# Substitutions in a minibinder designed against RimM

The target was the PRC barrel domain of ribosome maturation factor RimM from Burkholderia thailandensis.

Target sequence: ADEFYWVDLIGLDVVNEAGVALGKVADMIDNGVHSIMRVEYPATGKDGRPTTGERLIPFVGVYVKAVEQAAGRIVVDWEADY

Starting minibinder: RKKKKVSLDSGKKDPKKIKIIAKAAEKLLNYYRKNKGGKGGKGLEAFFEEVTSDIDDDDDDQIKIMLKVIMQILEKAKSPEEAEEKVNKLLNN

Backbone model:
């Protein structure tokens, strides 16, 4: 089936269909409509210091194209920009 | 204790929340379109706060999270047409 436990998704690498790494799933959020992956990635702050960026990617088939648990990754239709 | 599950095509669809989100999304899209794709980003963020201020408190965090996802889409979109398409796909799935 296509059901997944939240604990099994947390920590997976998130990549887009072009192979660009988007970060790792840090948490799952239930907003009453969809489950949302909170994806954290290393970023650079305004002062040039390392910081943590955040992406909110809806866990739905429109955006999530594959969940490859054995490979430790989730493939999404999502852009790295922004 | 109880493990939470998620499915790709069976989001929890609360009709009341969907209606609230859809109305707010329409307002955000109209503002985005009028303000040339949100380049005046401070205006869009301030309008987001105005739109969310009337939402009931107990369910507001869930609705606000979805609206933040929509804001993310608006910031990524290259045109108002792309923004509307992606927001509609999100809300209809």
């Amino acid at each position: 089936a296509d059901e997944f436990y939240w604990v099994d998704l947390i920590g997976l690498d998130v990549v887009n269909e072009a192979g660009v790494a988007l970060g790792k799933v840090a948490d799952m959020i239930d907003n009453g409509v969809h489950s949302i992956m909170r994806v954290e990635y290393p970023a650079t702050g305004k002062d040039g210091r390392p910081t943590t960026g955040e992406r909110l990617i809806p866990f739905v088939g429109v955006y999530v194209k594959a969940v490859e648990q054995a490979a430790g990754r989730i493939v999404v239709d999502w852009e790295a920009d922004y | 204790r109880k493990k939470k599950k998620v499915s790709l095509d069976s989001g929890k669809k609360d009709p009341k929340k969907i209606k609230i989100i859809a109305k707010a999304a329409e307002k955000l899209l109209n503002y985005y379109r009028k303000n040339k794709g949100g380049k005046g980003g401070k205006g869009l963020e301030a309008f987001f706060e105005e739109v969310t201020s009337d939402i009931d408190d107990d369910d507001d965090d869930q609705i606000k999270i979805m609206l933040k996802v929509i804001m993310q889409i608006l910031e990524k979109a290259k045109s108002p047409e792309e923004a509307e398409e992606k927001v509609n796909k999100l809300l209809n799935n």

All structures and binding changes described here are computational predictions rather than experimental observations.

## Mutant 1

Changing A to F at position 77 and K to I at position 86 reduced predicted binding. In the starting binder, loop residue A77 had no stable contact with the target, while K86, in helix 4, only grazed target Y63. The mutant could not be placed reliably on the target, and such marginal contacts do not explain why. The starting design remained the parent sequence.

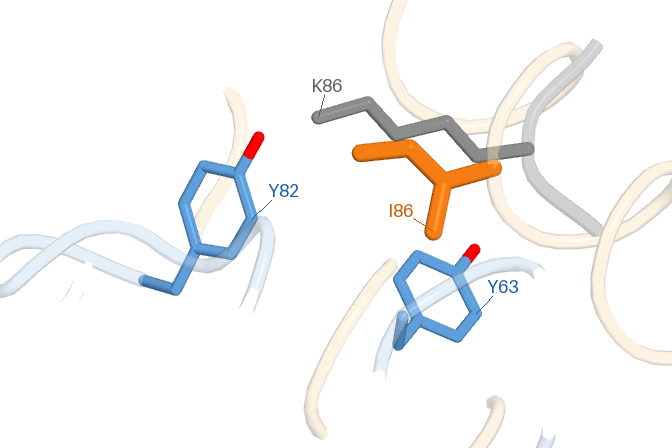
K to I at binder position 86, with the old side chain in gray, the new one in orange, and target Y63 and Y82 in blue. These views use one predicted model apiece and draw its polar contacts as dashes; the description keeps to bonds found in a majority of the models.

## Mutant 2

With K to E at position 13 and M to Q at position 66, the design ranked worse and was dropped. Binder K13, in a loop, had brushed target G32 and H34, whereas M66, in helix 3, had rested against target N31, V33 and H34. No dependable binding pose emerged for the mutant. Position 66 had more contact to lose, although the charge reversal at 13 could also have mattered.

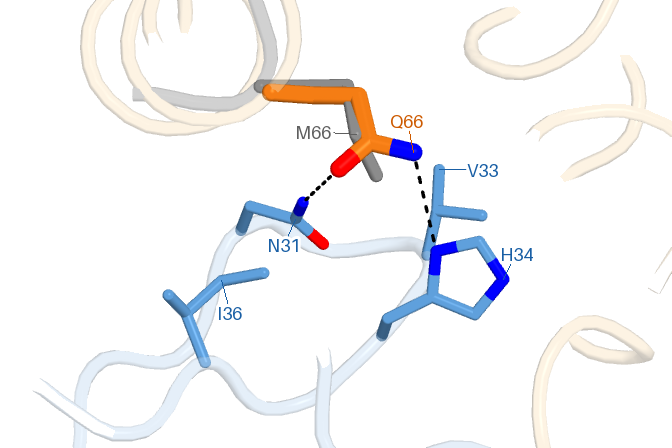
M to Q at binder position 66, with target N31, V33, H34 and I36.

## Mutant 3

Substituting K to A at position 89 and N to Q at position 93 left predicted binding essentially unchanged. Binder K89, in helix 4, had made no lasting contact, but the alanine met target V62. At the binder's C terminus, the longer glutamine kept the asparagine's contact with V62 and reached target H34. Binder I73 also gained a contact with target Y63. These additions brought no clear benefit and were not kept.

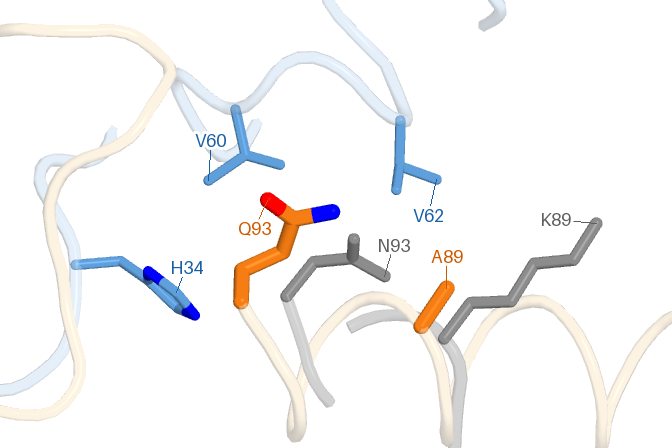
N to Q at binder position 93 and K to A at 89, with target H34, V60 and V62.

## Mutant 4

Computed binding went up with I to V at position 65 and K to Q at position 76, both in helix 3. The smaller valine still touched target I29 but gave up N31, and the glutamine stayed against target W78 while leaving Y82. Meanwhile, binder I73 came into contact with W78. Trimming the side chains may have let the helix settle closer to this tryptophan, though neither substitution can be credited alone. This mutant became the parent sequence.

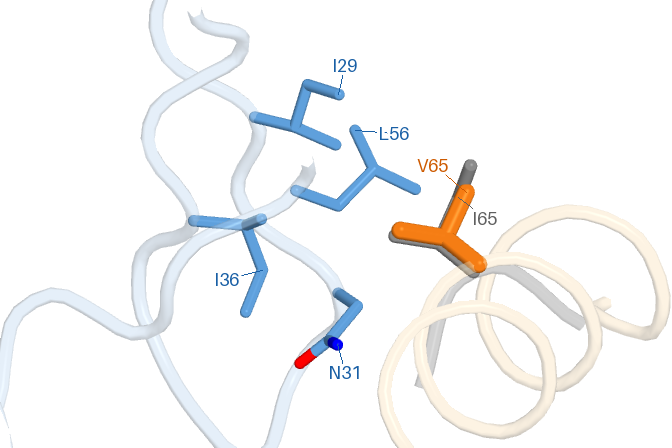
I to V at binder position 65, with target I29, N31, I36 and L56.

## Mutant 5

The combination of K to E at position 12 and D to E at position 14 ranked about level with the parent sequence. In this binder loop, K12 had skimmed target G32 and V33, and E12 skimmed only G32. The backbone hydrogen bond from binder D14 to G32 disappeared. The loop seemed to tolerate both that loss and a charge reversal, but neither substitution was retained.

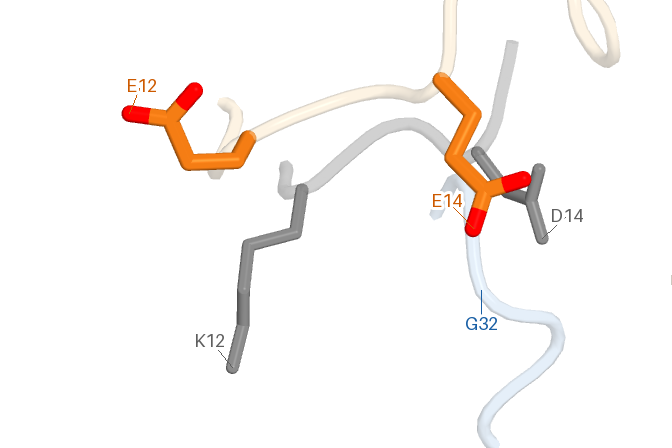
D to E at binder position 14 and K to E at 12, with target G32.

## Mutant 6

Predicted binding fell sharply with V to Q at position 6 and L to R at position 90. Binder V6, in the short N-terminal strand, had paired its backbone with target F4 and nestled among F4, W6, S35 and F59. Binder L90, in helix 4, had lain against target H34, P58 and Y63, with its backbone hydrogen-bonded to H34.

The mutant had no credible placement and was discarded. Both substitutions put polar groups where aliphatic side chains had met rings, so either could plausibly have disrupted the interface.

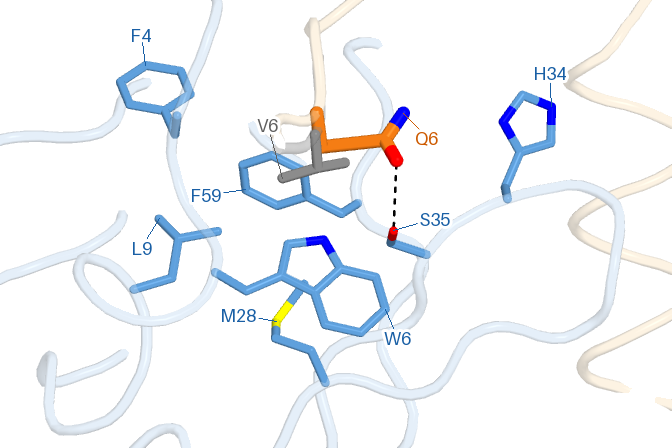
V to Q at binder position 6, with target residues including F4, W6, S35 and F59.

## Mutant 7

A design carrying I to A at position 73 and K to G at position 86 ranked far worse and was rejected. In the parent sequence, I73 extended from helix 3 to target W78, and the backbone of K86 formed a hydrogen bond with target Y63. The mutant's position on the target was too uncertain to interpret. Alanine would remove most of the nonpolar surface facing W78, while glycine could loosen helix 4.

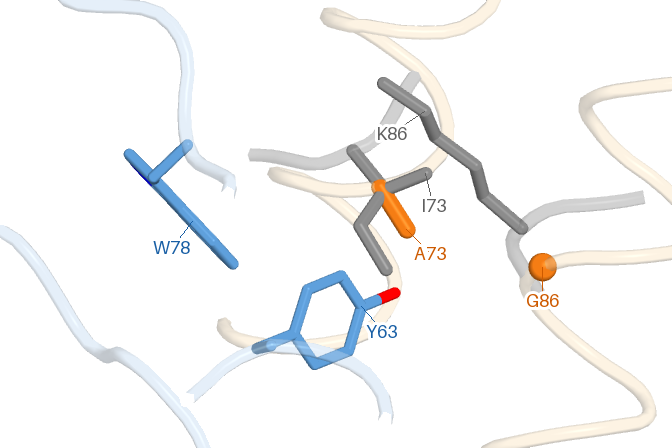
I to A at binder position 73 and K to G at 86, with target Y63 and W78.

## Mutant 8

Replacing L with Q at position 90 and N with Y at position 93 greatly reduced predicted binding. Binder L90 had sat against target H34, P58 and Y63, and N93 against target V62. Again, no trustworthy complex was obtained, and the parent sequence stood. The result echoed mutant 6, suggesting that position 90 needed a hydrophobic side chain, although the bulky terminal tyrosine may have contributed.

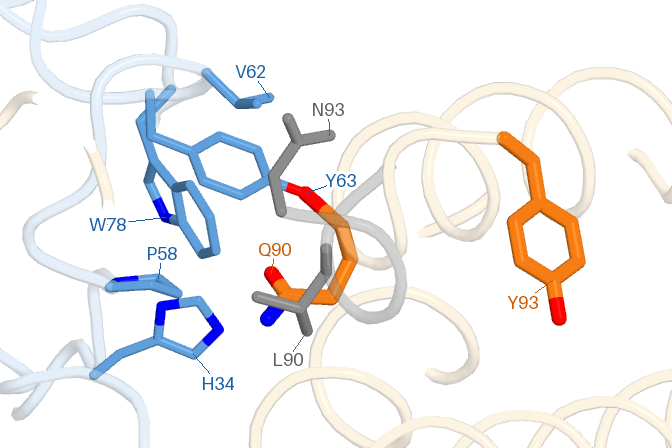
L to Q at binder position 90 and N to Y at 93, with target H34, P58, V62, Y63 and W78.

## Mutant 9

Computed binding went down with K to D at position 12 and Q to P at position 72. Binder Q72, in helix 3, had hydrogen-bonded to the backbone of target L56 and lain alongside R55, L56 and W78. Proline kept none of this, and D12 lost the lysine's faint contacts.

The binder also shifted, separating its M66 from target V33 and its Q76 from target W78, and breaking the bond between its K86 backbone and target Y63. Proline was the likelier culprit, since it cannot donate a hydrogen bond and tends to distort helices. The mutant was set aside.

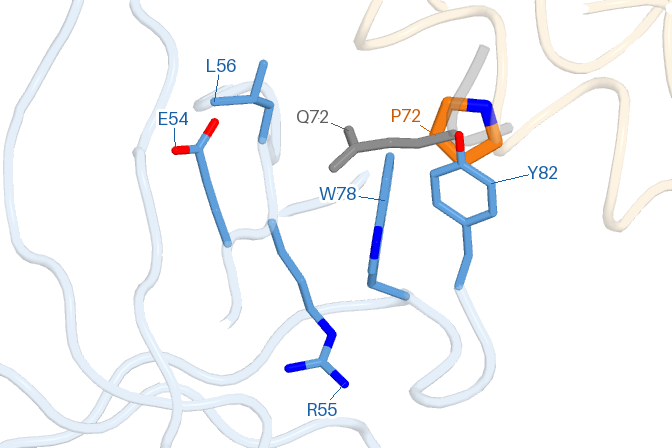
Q to P at binder position 72, with target E54, R55, L56, W78 and Y82.

## Mutant 10

The pairing of S to M at position 7 and K to S at position 13 ranked worse and was not adopted. In the binder strand, S7 had hydrogen-bonded to the backbone of target D2, whereas methionine leaned against target E3. The already slight contacts at position 13 dwindled to target V33.

Binder Q76 gained a hydrogen bond to the backbone of target E79, but binder L8 lost its backbone bond to target G61, and binder N93 left target V62. The serine hydroxyl may have helped hold the strand and adjoining loop in place.

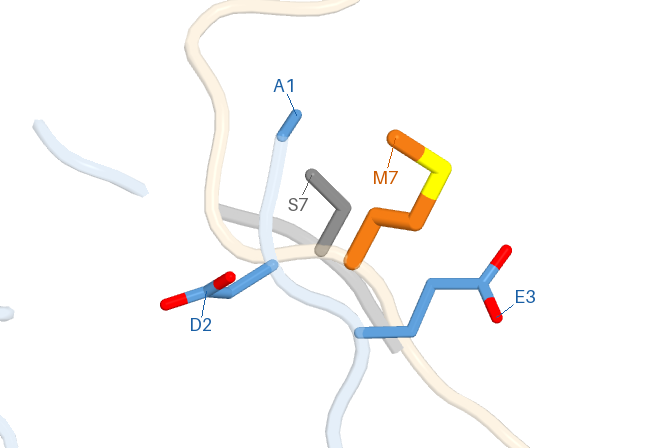
S to M at binder position 7, with target A1, D2 and E3.

## Mutant 11

Predicted binding was reduced by K to E at position 12 together with I to V at position 73. Binder residue 12 still grazed target G32 and V33, and V73 still met target W78, but binder M66 lost contact with V33. Because E12 had been tolerated in mutant 5, suspicion fell on the shorter valine, which may have filled the space beside W78 less well. The parent sequence was kept.

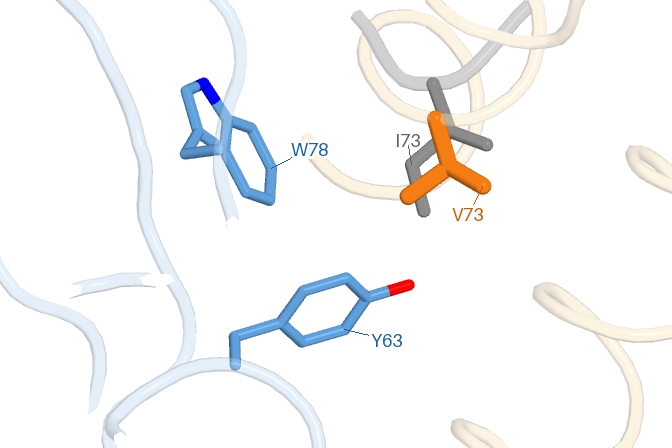
I to V at binder position 73, with target Y63 and W78.

## Mutant 12

With D to L at position 9 and K to R at position 86, predicted binding improved. In the loop after the binder strand, D9 had made no persistent contact. Leucine touched target D2 and removed a negative charge near that acidic residue. Binder R86 preserved the backbone hydrogen bond to target Y63, settled against that tyrosine, and engaged target D77 through both a salt bridge and a hydrogen bond to its backbone. Binder K13 also moved against target V33.

Arginine's long reach and broad guanidinium group seemed well suited to this site, though its contribution was not isolated. Both substitutions entered the parent sequence.

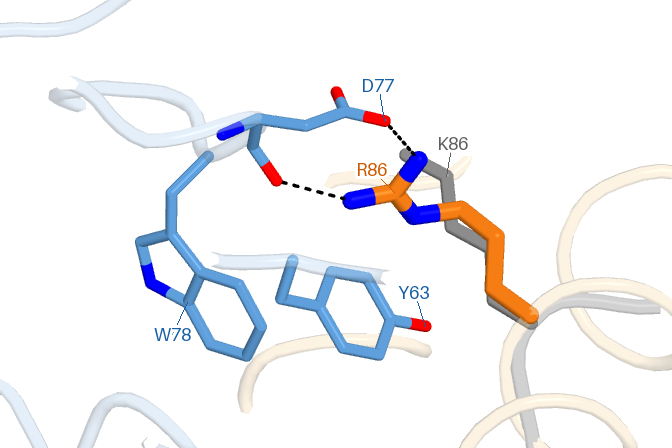
K to R at binder position 86, with target Y63, D77 and W78.

## Mutant 13

Computed binding dropped steeply with I to L at position 73 and L to N at position 90. Binder L73 kept the contact with target W78 and added Y63. However, N90 only brushed target H34, P58 and Y63, losing the leucine's close fit against H34 and P58 and its backbone hydrogen bond to H34. Binder R86 also ceased to lie against Y63.

As in mutants 6 and 8, a polar residue at 90 accompanied a large loss, making it the more probable cause. Neither substitution was carried forward.

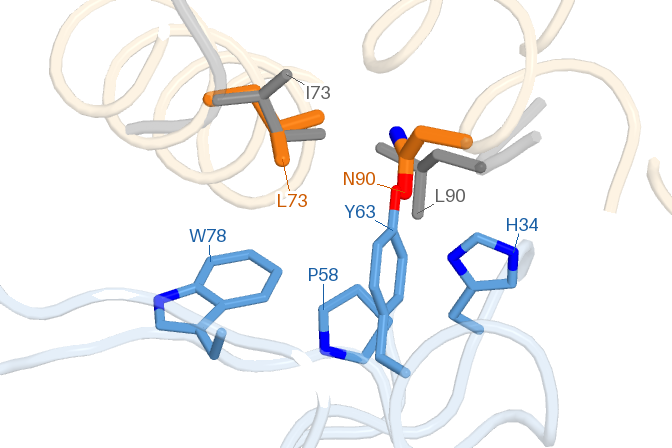
L to N at binder position 90 and I to L at 73, with target H34, P58, Y63 and W78.

## Mutant 14

Changing S to K at position 7 and M to I at position 66 gave a design that ranked worse and was dropped. Like methionine before it, binder K7 traded the hydrogen bond to target D2 for contact with E3. The shorter, branched I66 retained target H34 but lost N31 and V33, while binder I21, in helix 1, came against V33. Either the missing hydroxyl or the reduced reach could have accounted for the decline.

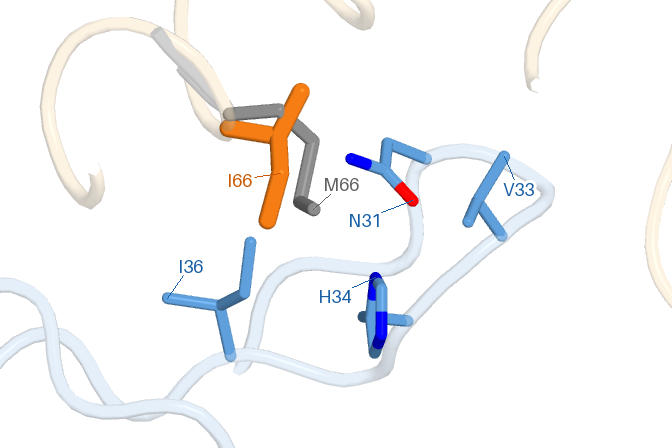
M to I at binder position 66, with target N31, V33, H34 and I36.

## Mutant 15

Predicted binding rose substantially with M to E at position 66 and E to L at position 75, both in helix 3. Binder E66 stayed against target V33 and H34 and formed hydrogen bonds with N31 and H34. At position 75, leucine kept the contact with target Y82, offering the ring a more hydrophobic partner. Binder L8, K13 and I21 gained contacts with target G61, H34 and V33, respectively, while binder K5 left target F4.

Glutamine at 66 had been part of a lower-ranking mutant, so polarity alone was an unlikely explanation. The carboxylate may have been a better hydrogen-bond acceptor here, but the partner substitutions differed and L75 may share the credit. This mutant became the parent sequence.

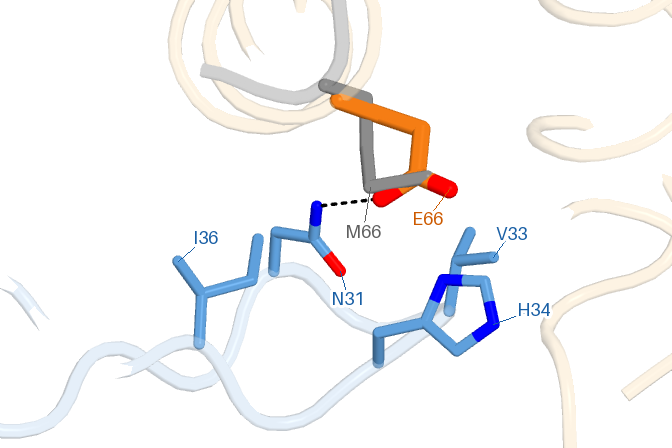
M to E at binder position 66, with target N31, V33, H34 and I36.

## Mutant 16

Introducing K to L at position 2 and I to Y at position 18 made little difference to predicted binding. Neither residue at binder position 2 engaged the target consistently. In helix 1, Y18 only grazed target V33, which I18 had contacted firmly, and binder K17 lost its own contact with V33. This edge of the interface appeared forgiving, and the parent sequence was retained.

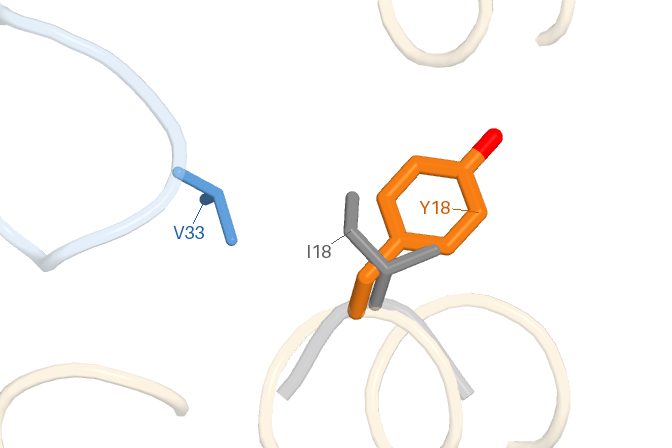
I to Y at binder position 18, with target V33.

## The final design and what the target favors

The best design was mutant 15, which ranked far better than the start and had a confidently predicted interface. It carried D to L at position 9, I to V at 65, M to E at 66, E to L at 75, K to Q at 76 and K to R at 86.

Final sequence: RKKKKVSLLSGKKDPKKIKIIAKAAEKLLNYYRKNKGGKGGKGLEAFFEEVTSDIDDDDDDQIKVELKVIMQILLQAKSPEEAEERVNKLLNN

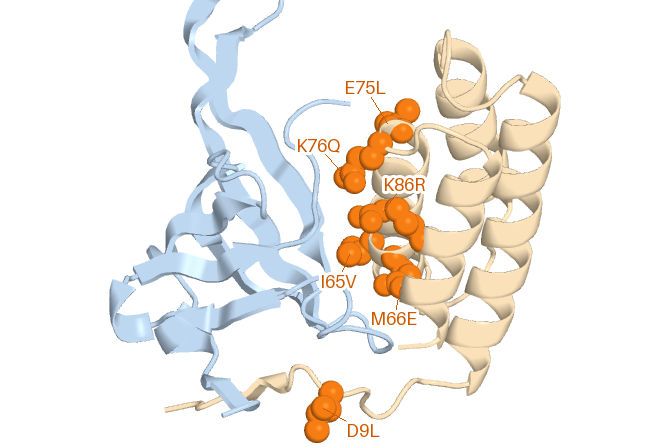
The final complex, with the target in pale blue, the binder in pale orange, and side chains that differ from the start as orange spheres.

Since substitutions came in pairs, preferences at single positions remain inferences. The predictions favored a binder strand paired with the target's N-terminal segment, with hydrophobic V6 and L8 against target F4 and F59, and S7 hydrogen-bonded to the backbone of target D2. In the binder helices, they favored nonpolar side chains: V69 against target I36, L56 and P58, I73 against Y63 and W78, L75 against Y82, and especially L90 against H34, P58 and Y63.

The favored polar residues had specific partners: binder E66 with target N31 and H34, binder Q72 with the backbone of target L56, and binder R86 with target D77. Binder positions 2, 12, 14, 18 and 89 appeared more permissive. The predictions argued against polar residues at binder position 90 and possibly 6, long side chains at 7, smaller ones at 73, and helix-disrupting proline at 72 or glycine at 86.